The target is a Knr4/Smi1-like domain-containing protein from Bacillales: MNITGYGQATQEAINDFERYVDFEIPADYKQFLLEYNEGTTIVQQGNFYVDALDTLVSLKVLYGIDFNEKELDLMKWHEEYKKDLHTNCIIIGSDTYAGKILLINNDEEKGIYFWDQGWYSDPSSQDENIYKVAESFKSFIEGLKVLNEI

The starting design is a 71-residue minibinder: MTLKEEVLEMIYYWQEVMSYAFDAGDKKLFHKLRKAYKFLISVLLYIAENENVDDEAIRREIKEFFKENGL

Predicted starting complex, target first:
């Protein structure tokens, strides 16, 4: 899996974001931000399987810290969705069809989740349309598959 | 062209047409196209998991799937 970032986040910027979300970001995701800060190249090639939807979902973008482009910025996405987000949950990216990649970091639910925005599930469903896809950010990235390499 | 290459080309094409349906806000068309996408993904995974597949049988199944689904 090839990752291309736009530049490293600073430790100070990460600390500011952690204060904003009021919890410690997991070490593996923090390391990603320090090394890459935004991984748009993964979106073109990375896919993950969602068991409940019986499908591969294509990762479009992973957001970063302090981007002028609102569609790439962790803080701006959190502010847009904060009324709909669960405690200790942030949006870290999106799939090709506007679904959201969530990072949850609490004792009971820690992991990476896919939040379908209505393009995969029946709109009449009573479910929240949120599906766990990995136990950690590191395992999520390591599990991404490029179609022609399958 | 190999069977895998043919299936991959179909998958890439279906990704493109699904994007057109998404951009148009046409959920009914999107879901119809996604059914074909899911089928093609299952074929790709089957080829990857099996050492010796009957290429012509799989090509027939793909053709029949598209015919049965108006594609």
């Amino acid at each position: 899996m090839n990752i291309t970032g736009y530049g490293q986040a600073t430790q100070e910027a990460i600390n500011d974001f952690e204060r904003y979300v009021d919890f410690e970001i997991p070490a593996d995701y923090k390391q990603f931000l320090l090394e890459y800060n935004e991984g748009t190249t993964i979106v073109q090639q990375g896919n993950f399987y969602v068991d409940a939807l019986d499908t591969l979902v294509s990762l479009k973008v992973l957001y970063g810290i302090d981007f002028n482009e609102k569609e790439l910025d962790l803080m701006k996405w959190h502010e847009e969705y904060k009324k709909d987000l669960h405690t200790n949950c942030i949006i870290i990216g999106s799939d090709t069809y506007a679904g959201k990649i969530l990072l949850i970091n609490n004792d009971e639910e820690k992991g990476i989740y896919f939040w379908d925005q209505g393009w995969y599930s029946d709109p009449s469903s009573q479910d929240e349309n949120i599906y766990k896809v990995a136990e950690s950010f590191k395992s999520f990235i390591e599990g991404l598959k490029v179609l022609n390499e399958i | 062209m190999t069977l895998k290459e043919e299936v991959l080309e179909m998958i890439y094409y279906w990704q493109e047409v699904m994007s057109y349906a998404f951009d148009a806000g046409d959920k009914k068309l999107f879901h119809k196209l996604r059914k074909a996408y899911k089928f093609l993904i299952s074929v790709l995974l089957y080829i990857a998991e099996n050492e010796n597949v009957d290429d012509e049988a799989i090509r027939r199944e793909i053709k029949e799937f598209f015919k049965e689904n108006g594609l």

The site has an aromatic end, formed by the target's loop residues Tyr97, Trp119 and Tyr120, which meet the binder's Met18, Phe22, Phe30 and their neighbours. The binder's second helix also runs past a target strand carrying Asp54, Thr55 and Leu56, and its first two helices both reach the target's tail, Leu147 to Ile150. All structures and outcomes here are computed, not measured, so any verdict on binding is a prediction. Each mutant is made from the best design so far, the incumbent, and compared with it.

We begin with Phe30→Val and Lys38→Arg in the binder's second helix, and the modelled interface deteriorates sharply. Phe30 had rested against the target's Tyr97 and Trp119, while Lys38 hydrogen-bonded to the backbone of target Leu53. The mutant cannot be placed reliably on the target. Valine may be too small to stand in for the ring, but the arginine could share the blame.

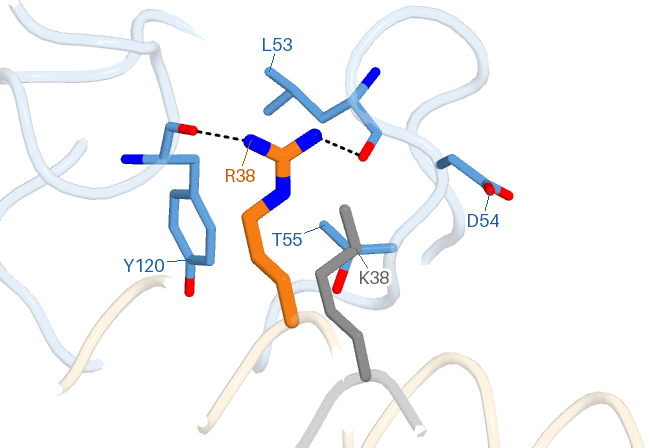
Lys38→Arg is shown with the old side chain in gray, the new one in orange, and target Leu53, Asp54, Thr55 and Tyr120 in blue. Here and below, any dashes link polar atoms that lie close in one sampled model; a bond that most other predictions lack is treated as absent in the text.

With Leu29→Tyr, also in the second helix, the modelled interface holds level. Neither side chain keeps up any contact with the target, which probably explains the tolerance. Nearby, the binder's His31 picks up contact with target Trp119, to no evident benefit.

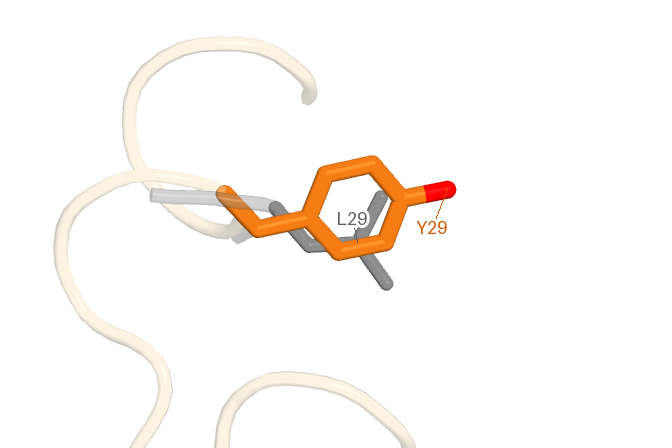
Leu29→Tyr is shown with no target residue near enough to draw.

Combining Phe22→Leu, Tyr37→Ile and Leu44→Tyr makes the modelled interface deteriorate. Leu22 keeps the target's Tyr97 and Trp119 but loses Ala98, and Ile37 gives up tyrosine's light touch on the target strand. Tyr44 leaves target Ile150 for Leu147, hydrogen-bonding to its backbone. The lost rings at 22 and 37 may cost more than the new contacts repay.

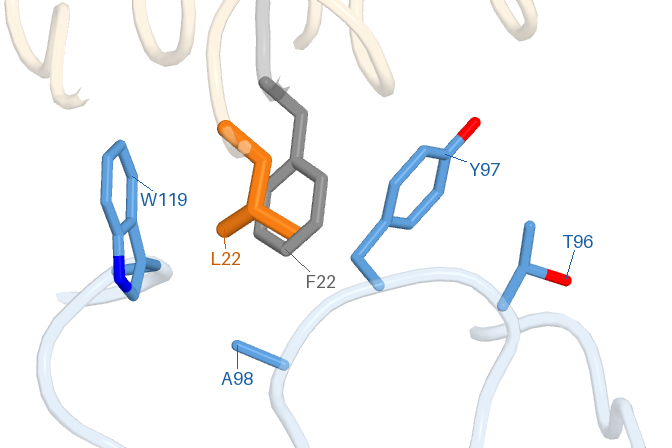
Phe22→Leu appears beside target Thr96, Tyr97, Ala98 and Trp119.

Phe22→Tyr, in the first helix, leaves the modelled interface much as it was. The ring still lies against the target's Tyr97 and Trp119, though contact with Ala98 lapses. That contact therefore looks dispensable, and the added hydroxyl brings no apparent gain.

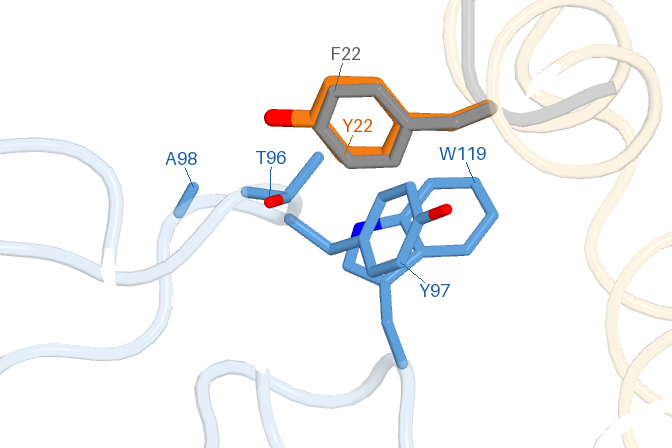
Phe22→Tyr is drawn with target Thr96, Tyr97, Ala98 and Trp119.

Next come Lys4→Glu, Lys27→Ser and Tyr37→Phe, and the modelled interface deteriorates badly. Lys27 had stretched along the target's Trp119 to bond with the Gly118 backbone, a reach that serine lacks. Lys4 had only grazed the target's tail, and Tyr37 its strand. With no dependable model of the new complex, the reversed charge, shortened side chain and missing hydroxyl all remain suspects.

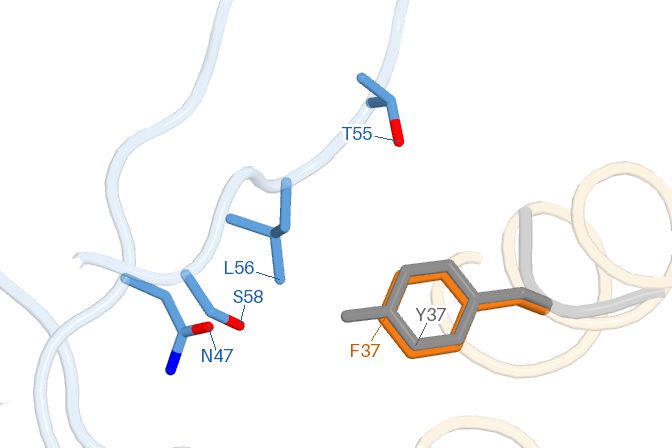
Tyr37→Phe sits near target Asn47, Thr55, Leu56 and Ser58.

The pair His31→Lys and Leu45→Phe makes little difference to the modelled interface. Lys31 trades contact with target Tyr120 for Trp119 and hydrogen bonds to the backbone of Gly118 and Ser121. Phe45 settles against the target's Leu56 and Ile150, where leucine only brushed the latter. A busier interface is not necessarily a better one, and the starting design remains the incumbent.

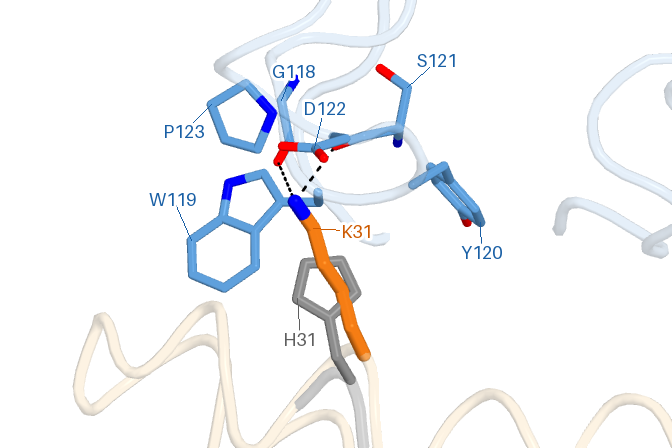
His31→Lys faces the target stretch from Gly118 to Pro123.

With Ser42→Lys in the second helix, the modelled interface improves. Serine had no lasting contact with the target, whereas the long, positively charged lysine forms a salt bridge with target Asp54. That pairing may help in this design, as may lysine's greater preference for helices. Lys42 is carried forward.

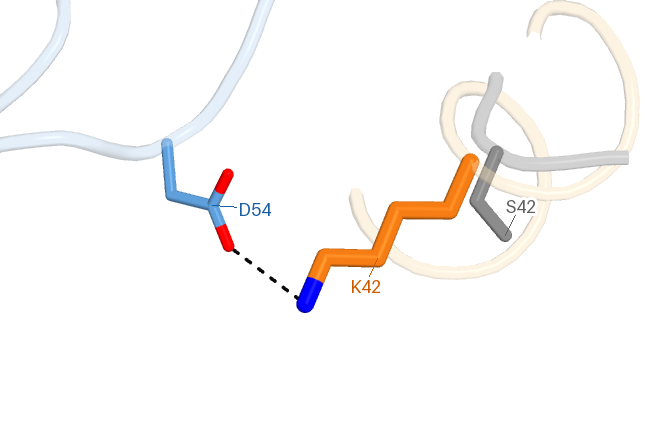
Ser42→Lys is shown with target Asp54.

Lys4→Val, Phe30→Lys and Tyr37→His together cause a steep deterioration in the modelled interface. In the incumbent, Phe30 leans on the target's Tyr97 and Trp119, Tyr37 hydrogen-bonds to the backbone of target Leu56, and Lys4 skims the tail. The mutant finds no convincing position. A charge in place of the ring at 30 is a plausible cause, though it is not tested alone.

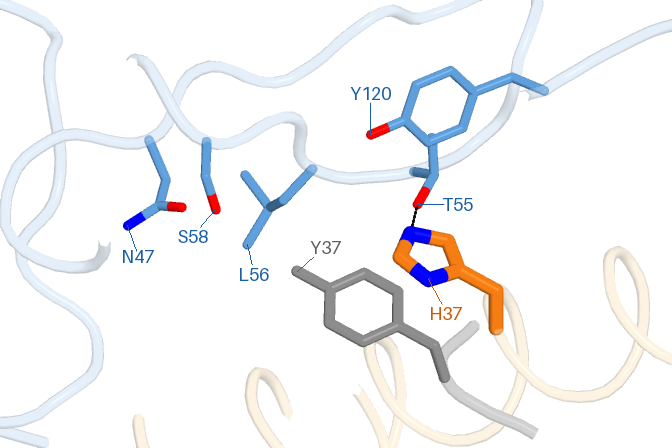
Tyr37→His appears among target Asn47, Thr55, Leu56, Ser58 and Tyr120.

When Ile11→Leu is paired with Arg34→Met, the modelled interface improves. In the first helix, Leu11 sits against target Leu147, which isoleucine hardly reached. Met34 gives up arginine's hydrogen bond to the backbone of target Tyr120 but touches both that residue and Tyr97, and the binder's Lys38 now bonds to that backbone instead. Better hydrophobic fit could explain the gain at either position. Both replacements join the incumbent.

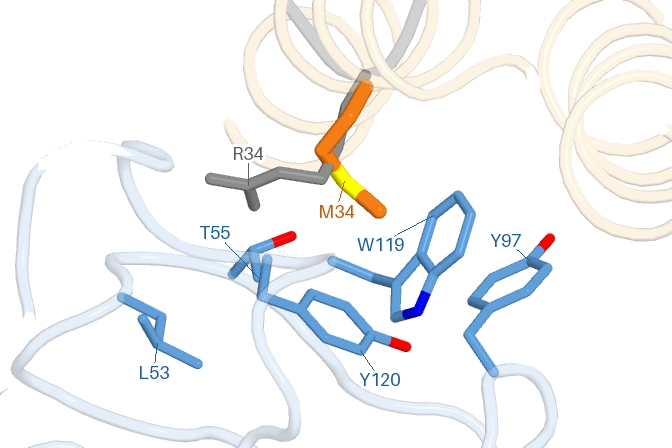
Arg34→Met is drawn with target Leu53, Thr55, Tyr97, Trp119 and Tyr120.

After Met34→Phe, the modelled interface is essentially unchanged. The ring keeps target Tyr120 and exchanges Tyr97 for Thr55. The binder's His31 and Lys38 lose hydrogen bonds to the target backbone, while its Gln15 gains one with target Tyr97. The trades seem to cancel, and Met34 stays.

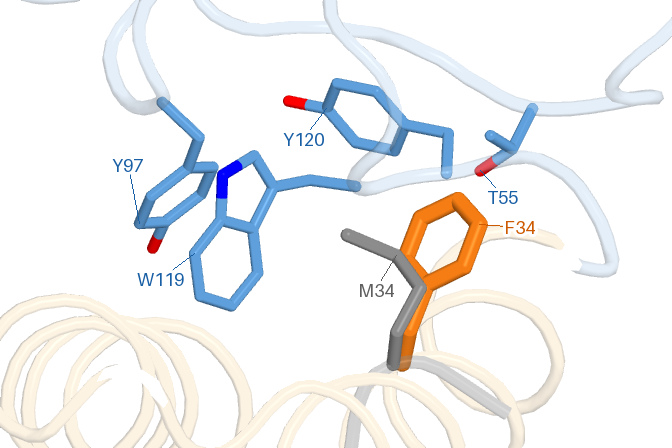
Met34→Phe lies beside target Thr55, Tyr97, Trp119 and Tyr120.

The next mutant carries Leu11→Glu, Phe22→Tyr and Phe30→Val, and its modelled interface deteriorates severely. No trustworthy arrangement of the complex emerges. Tyr22 was tolerated alone, so suspicion falls on the others: glutamate puts a charge where leucine met target Leu147, and valine removes a ring that met target Tyr97 and Trp119.

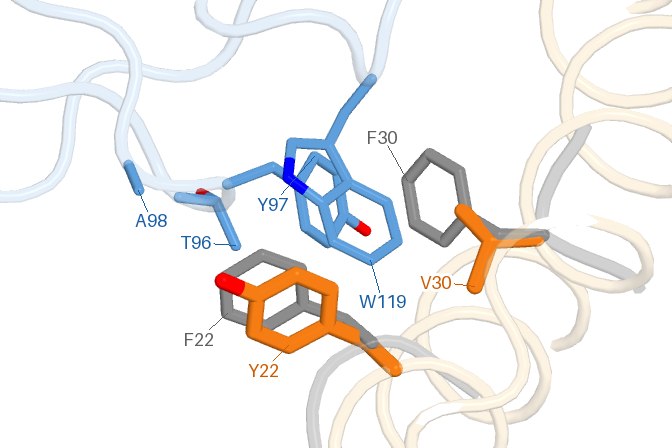
Phe22→Tyr and Phe30→Val are laid onto the earlier design's pose, beside target Thr96, Tyr97, Ala98 and Trp119.

With Phe22→Tyr and Lys38→Met, the modelled interface deteriorates. Tyr22 again keeps the target's Tyr97 and Trp119 while losing Ala98. Met38 lies against target Thr55 and Tyr120, but has no amino group to bond with the Tyr120 backbone as lysine did. Since Tyr22 was neutral in the starting design, losing the lysine is the likelier cause.

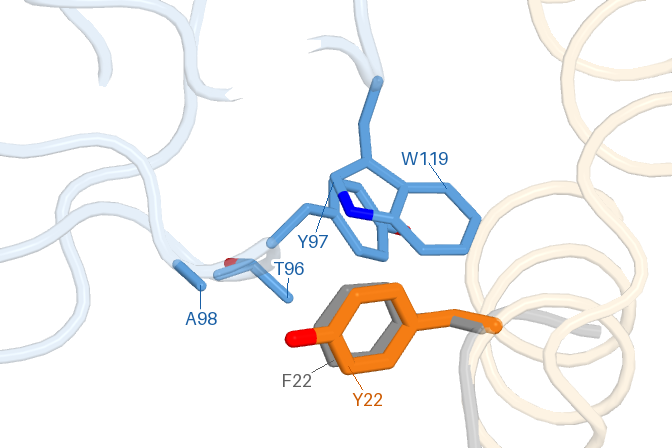
Phe22→Tyr is seen against target Thr96, Tyr97, Ala98 and Trp119.

Leu8→Tyr, Phe22→Asn and Leu44→Val arrive together, and the modelled interface deteriorates by a wide margin. Both leucines had rested on the target's tail around Leu147, and Phe22 on its aromatic loops. The mutant's placement is too uncertain to read contacts from, but resizing the leucines and swapping a ring for a small polar amide could disturb both ends of the site.

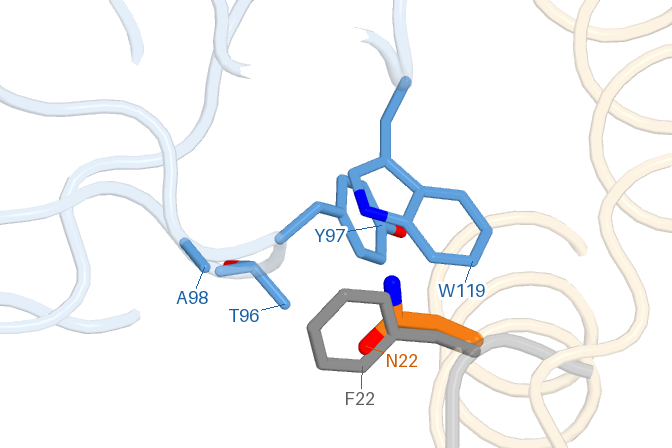
Phe22→Asn is shown near target Thr96, Tyr97, Ala98 and Trp119.

With Phe30→Trp, Leu33→Ala and Met34→Phe in the second helix, the modelled interface improves. The broader Trp30 keeps the target's Tyr97 and Trp119 and adds Tyr120, while Phe34 meets target Thr55 and Tyr120. Position 33 stays clear of the target. The binder's Lys27 and Tyr37 gain hydrogen bonds to the target backbone at Gly118 and Leu56, although binder His31 loses its bond to Gly118. Phe34 alone was neutral, so the gain may depend on its companions or on the combination. All three are kept.

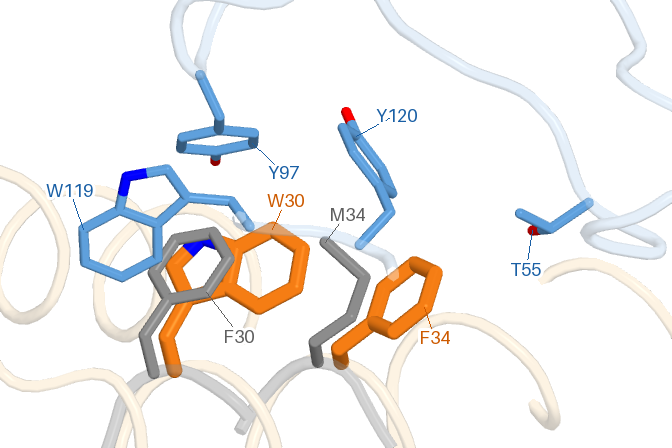
Phe30→Trp and Met34→Phe appear with target Thr55, Tyr97, Trp119 and Tyr120.

Phe34→Tyr leaves the modelled interface level. Either ring contacts the target's Thr55 and Tyr120, and the hydroxyl finds no hydrogen-bond partner on the target. The incumbent keeps phenylalanine.

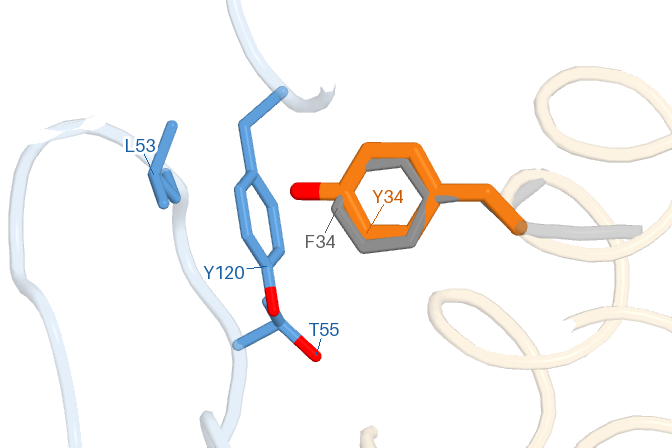
Phe34→Tyr sits beside target Leu53, Thr55 and Tyr120.

On making Lys42→Ala, the modelled interface holds steady. The salt bridge to target Asp54 disappears, and alanine offers no contact in its place. The bridge thus seems unnecessary in this incumbent. Alanine also favors helices, so the earlier gain may have owed something to removing serine, but the contacts do not settle this.

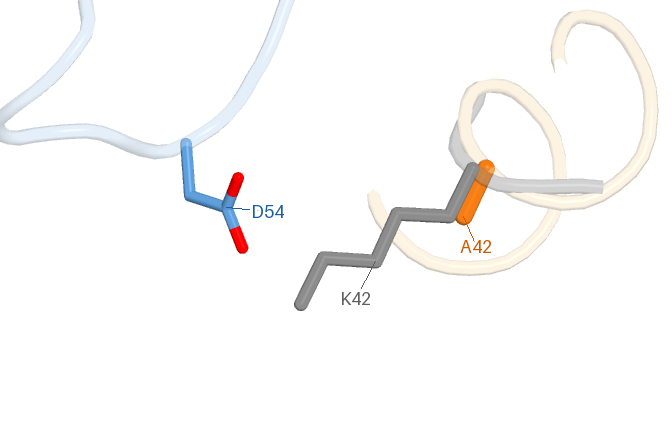
Lys42→Ala is drawn with target Asp54.

Gly25→Arg, in the loop between the helices, comes with Trp30→Phe, and the modelled interface neither improves nor deteriorates appreciably. Arg25 lies against target Trp119, which glycine scarcely touched. Phe30 reaches the target's Tyr97, Trp119 and Tyr120 just as tryptophan did, suggesting that the smaller ring can serve here too.

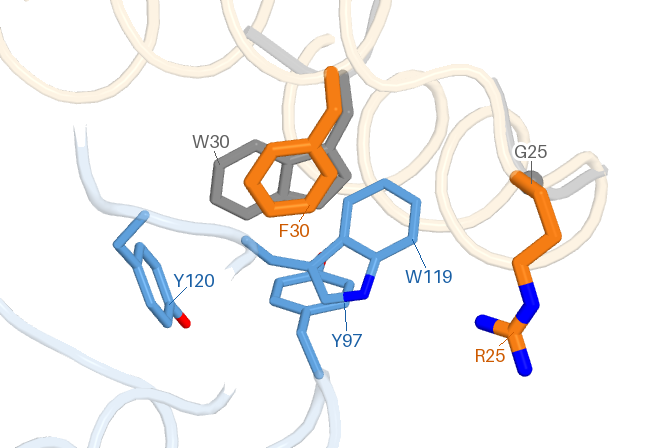
Trp30→Phe and Gly25→Arg are shown with target Tyr97, Trp119 and Tyr120.

For Ser19→Thr, Asp26→Thr and Leu45→Glu, the modelled interface stays about even. Thr19 turns a faint contact with target Tyr97 into a hydrogen bond, and Thr26, like the aspartate, only grazes target Trp119. Glu45 loses leucine's contact with target Ile150 and merely brushes Tyr49 and Leu56. Small gains and losses may offset each other.

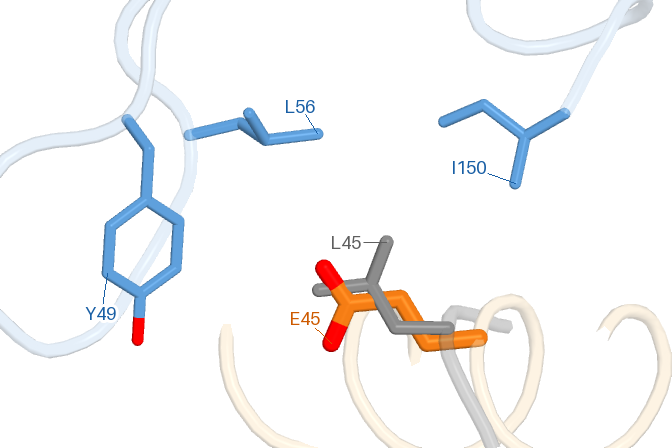
Leu45→Glu appears near target Tyr49, Leu56 and Ile150.

Trp30→Phe, His31→Gln and Lys42→His produce no real change in the modelled interface. Phe30 keeps tryptophan's aromatic partners, Gln31 hydrogen-bonds to the target backbone at Tyr120 as well as Trp119, and His42 replaces the salt bridge to target Asp54 with hydrogen bonds. The binder's Lys27 loses its bond to target Gly118. These polar contacts appear exchangeable, and the incumbent stands.

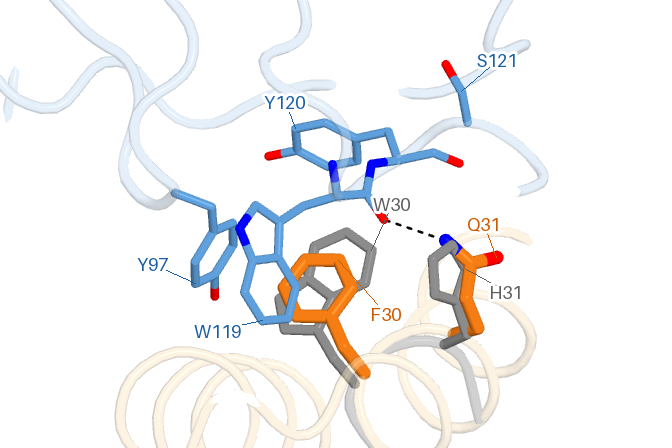
Trp30→Phe and His31→Gln face target Tyr97, Trp119, Tyr120 and Ser121.

The best design overall carries Ile11→Leu, Phe30→Trp, Leu33→Ala, Arg34→Phe and Ser42→Lys, and its modelled interface is confidently predicted and greatly improved over the start: MTLKEEVLEMLYYWQEVMSYAFDAGDKKLWHKAFKAYKFLIKVLLYIAENENVDDEAIRREIKEFFKENGL

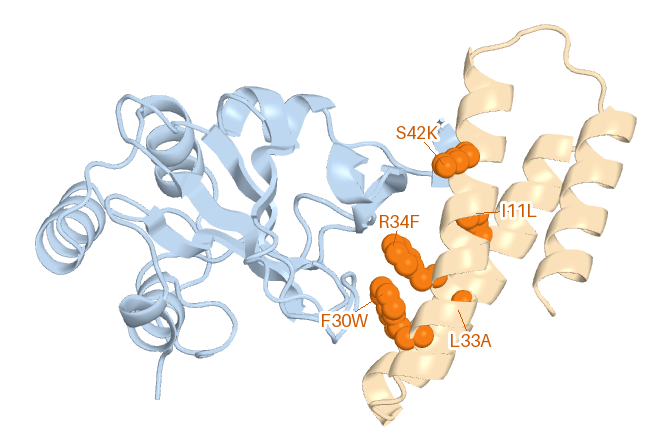
The whole final complex shows the target in pale blue and the binder in pale orange, with side chains that differ from the start as orange spheres.

The predictions favor a binder that meets the target's Tyr97, Trp119 and Tyr120 with rings of its own: phenylalanine or tyrosine at 22 and tryptophan or phenylalanine at 30, supported by Met18. Binder position 34 suits a large uncharged side chain, with methionine, phenylalanine and tyrosine faring similarly. Against the target's Leu147 and Ile150, the favored surface is aliphatic, made of the binder's Leu8, Leu11, Leu44 and Ala48.

Along the target strand, the predictions favor keeping the binder's Tyr37 and Lys38, both able to hydrogen-bond to the target backbone, with Ile41 against target Leu56. Every mutant that changes 37 or 38 fares worse, though always alongside other replacements. Lysine at 42 beats serine and pairs with target Asp54, but alanine does as well in the best design. Binder positions 29, 31 and 45 also look permissive.

The changes to avoid are small or polar side chains in place of the rings at 22 and 30, and probably a charge at 11. Those warnings come from combined replacements, so they are inferences, but they point the same way: in these models, preserving the hydrophobic contacts matters more than adding hydrogen bonds around their edge.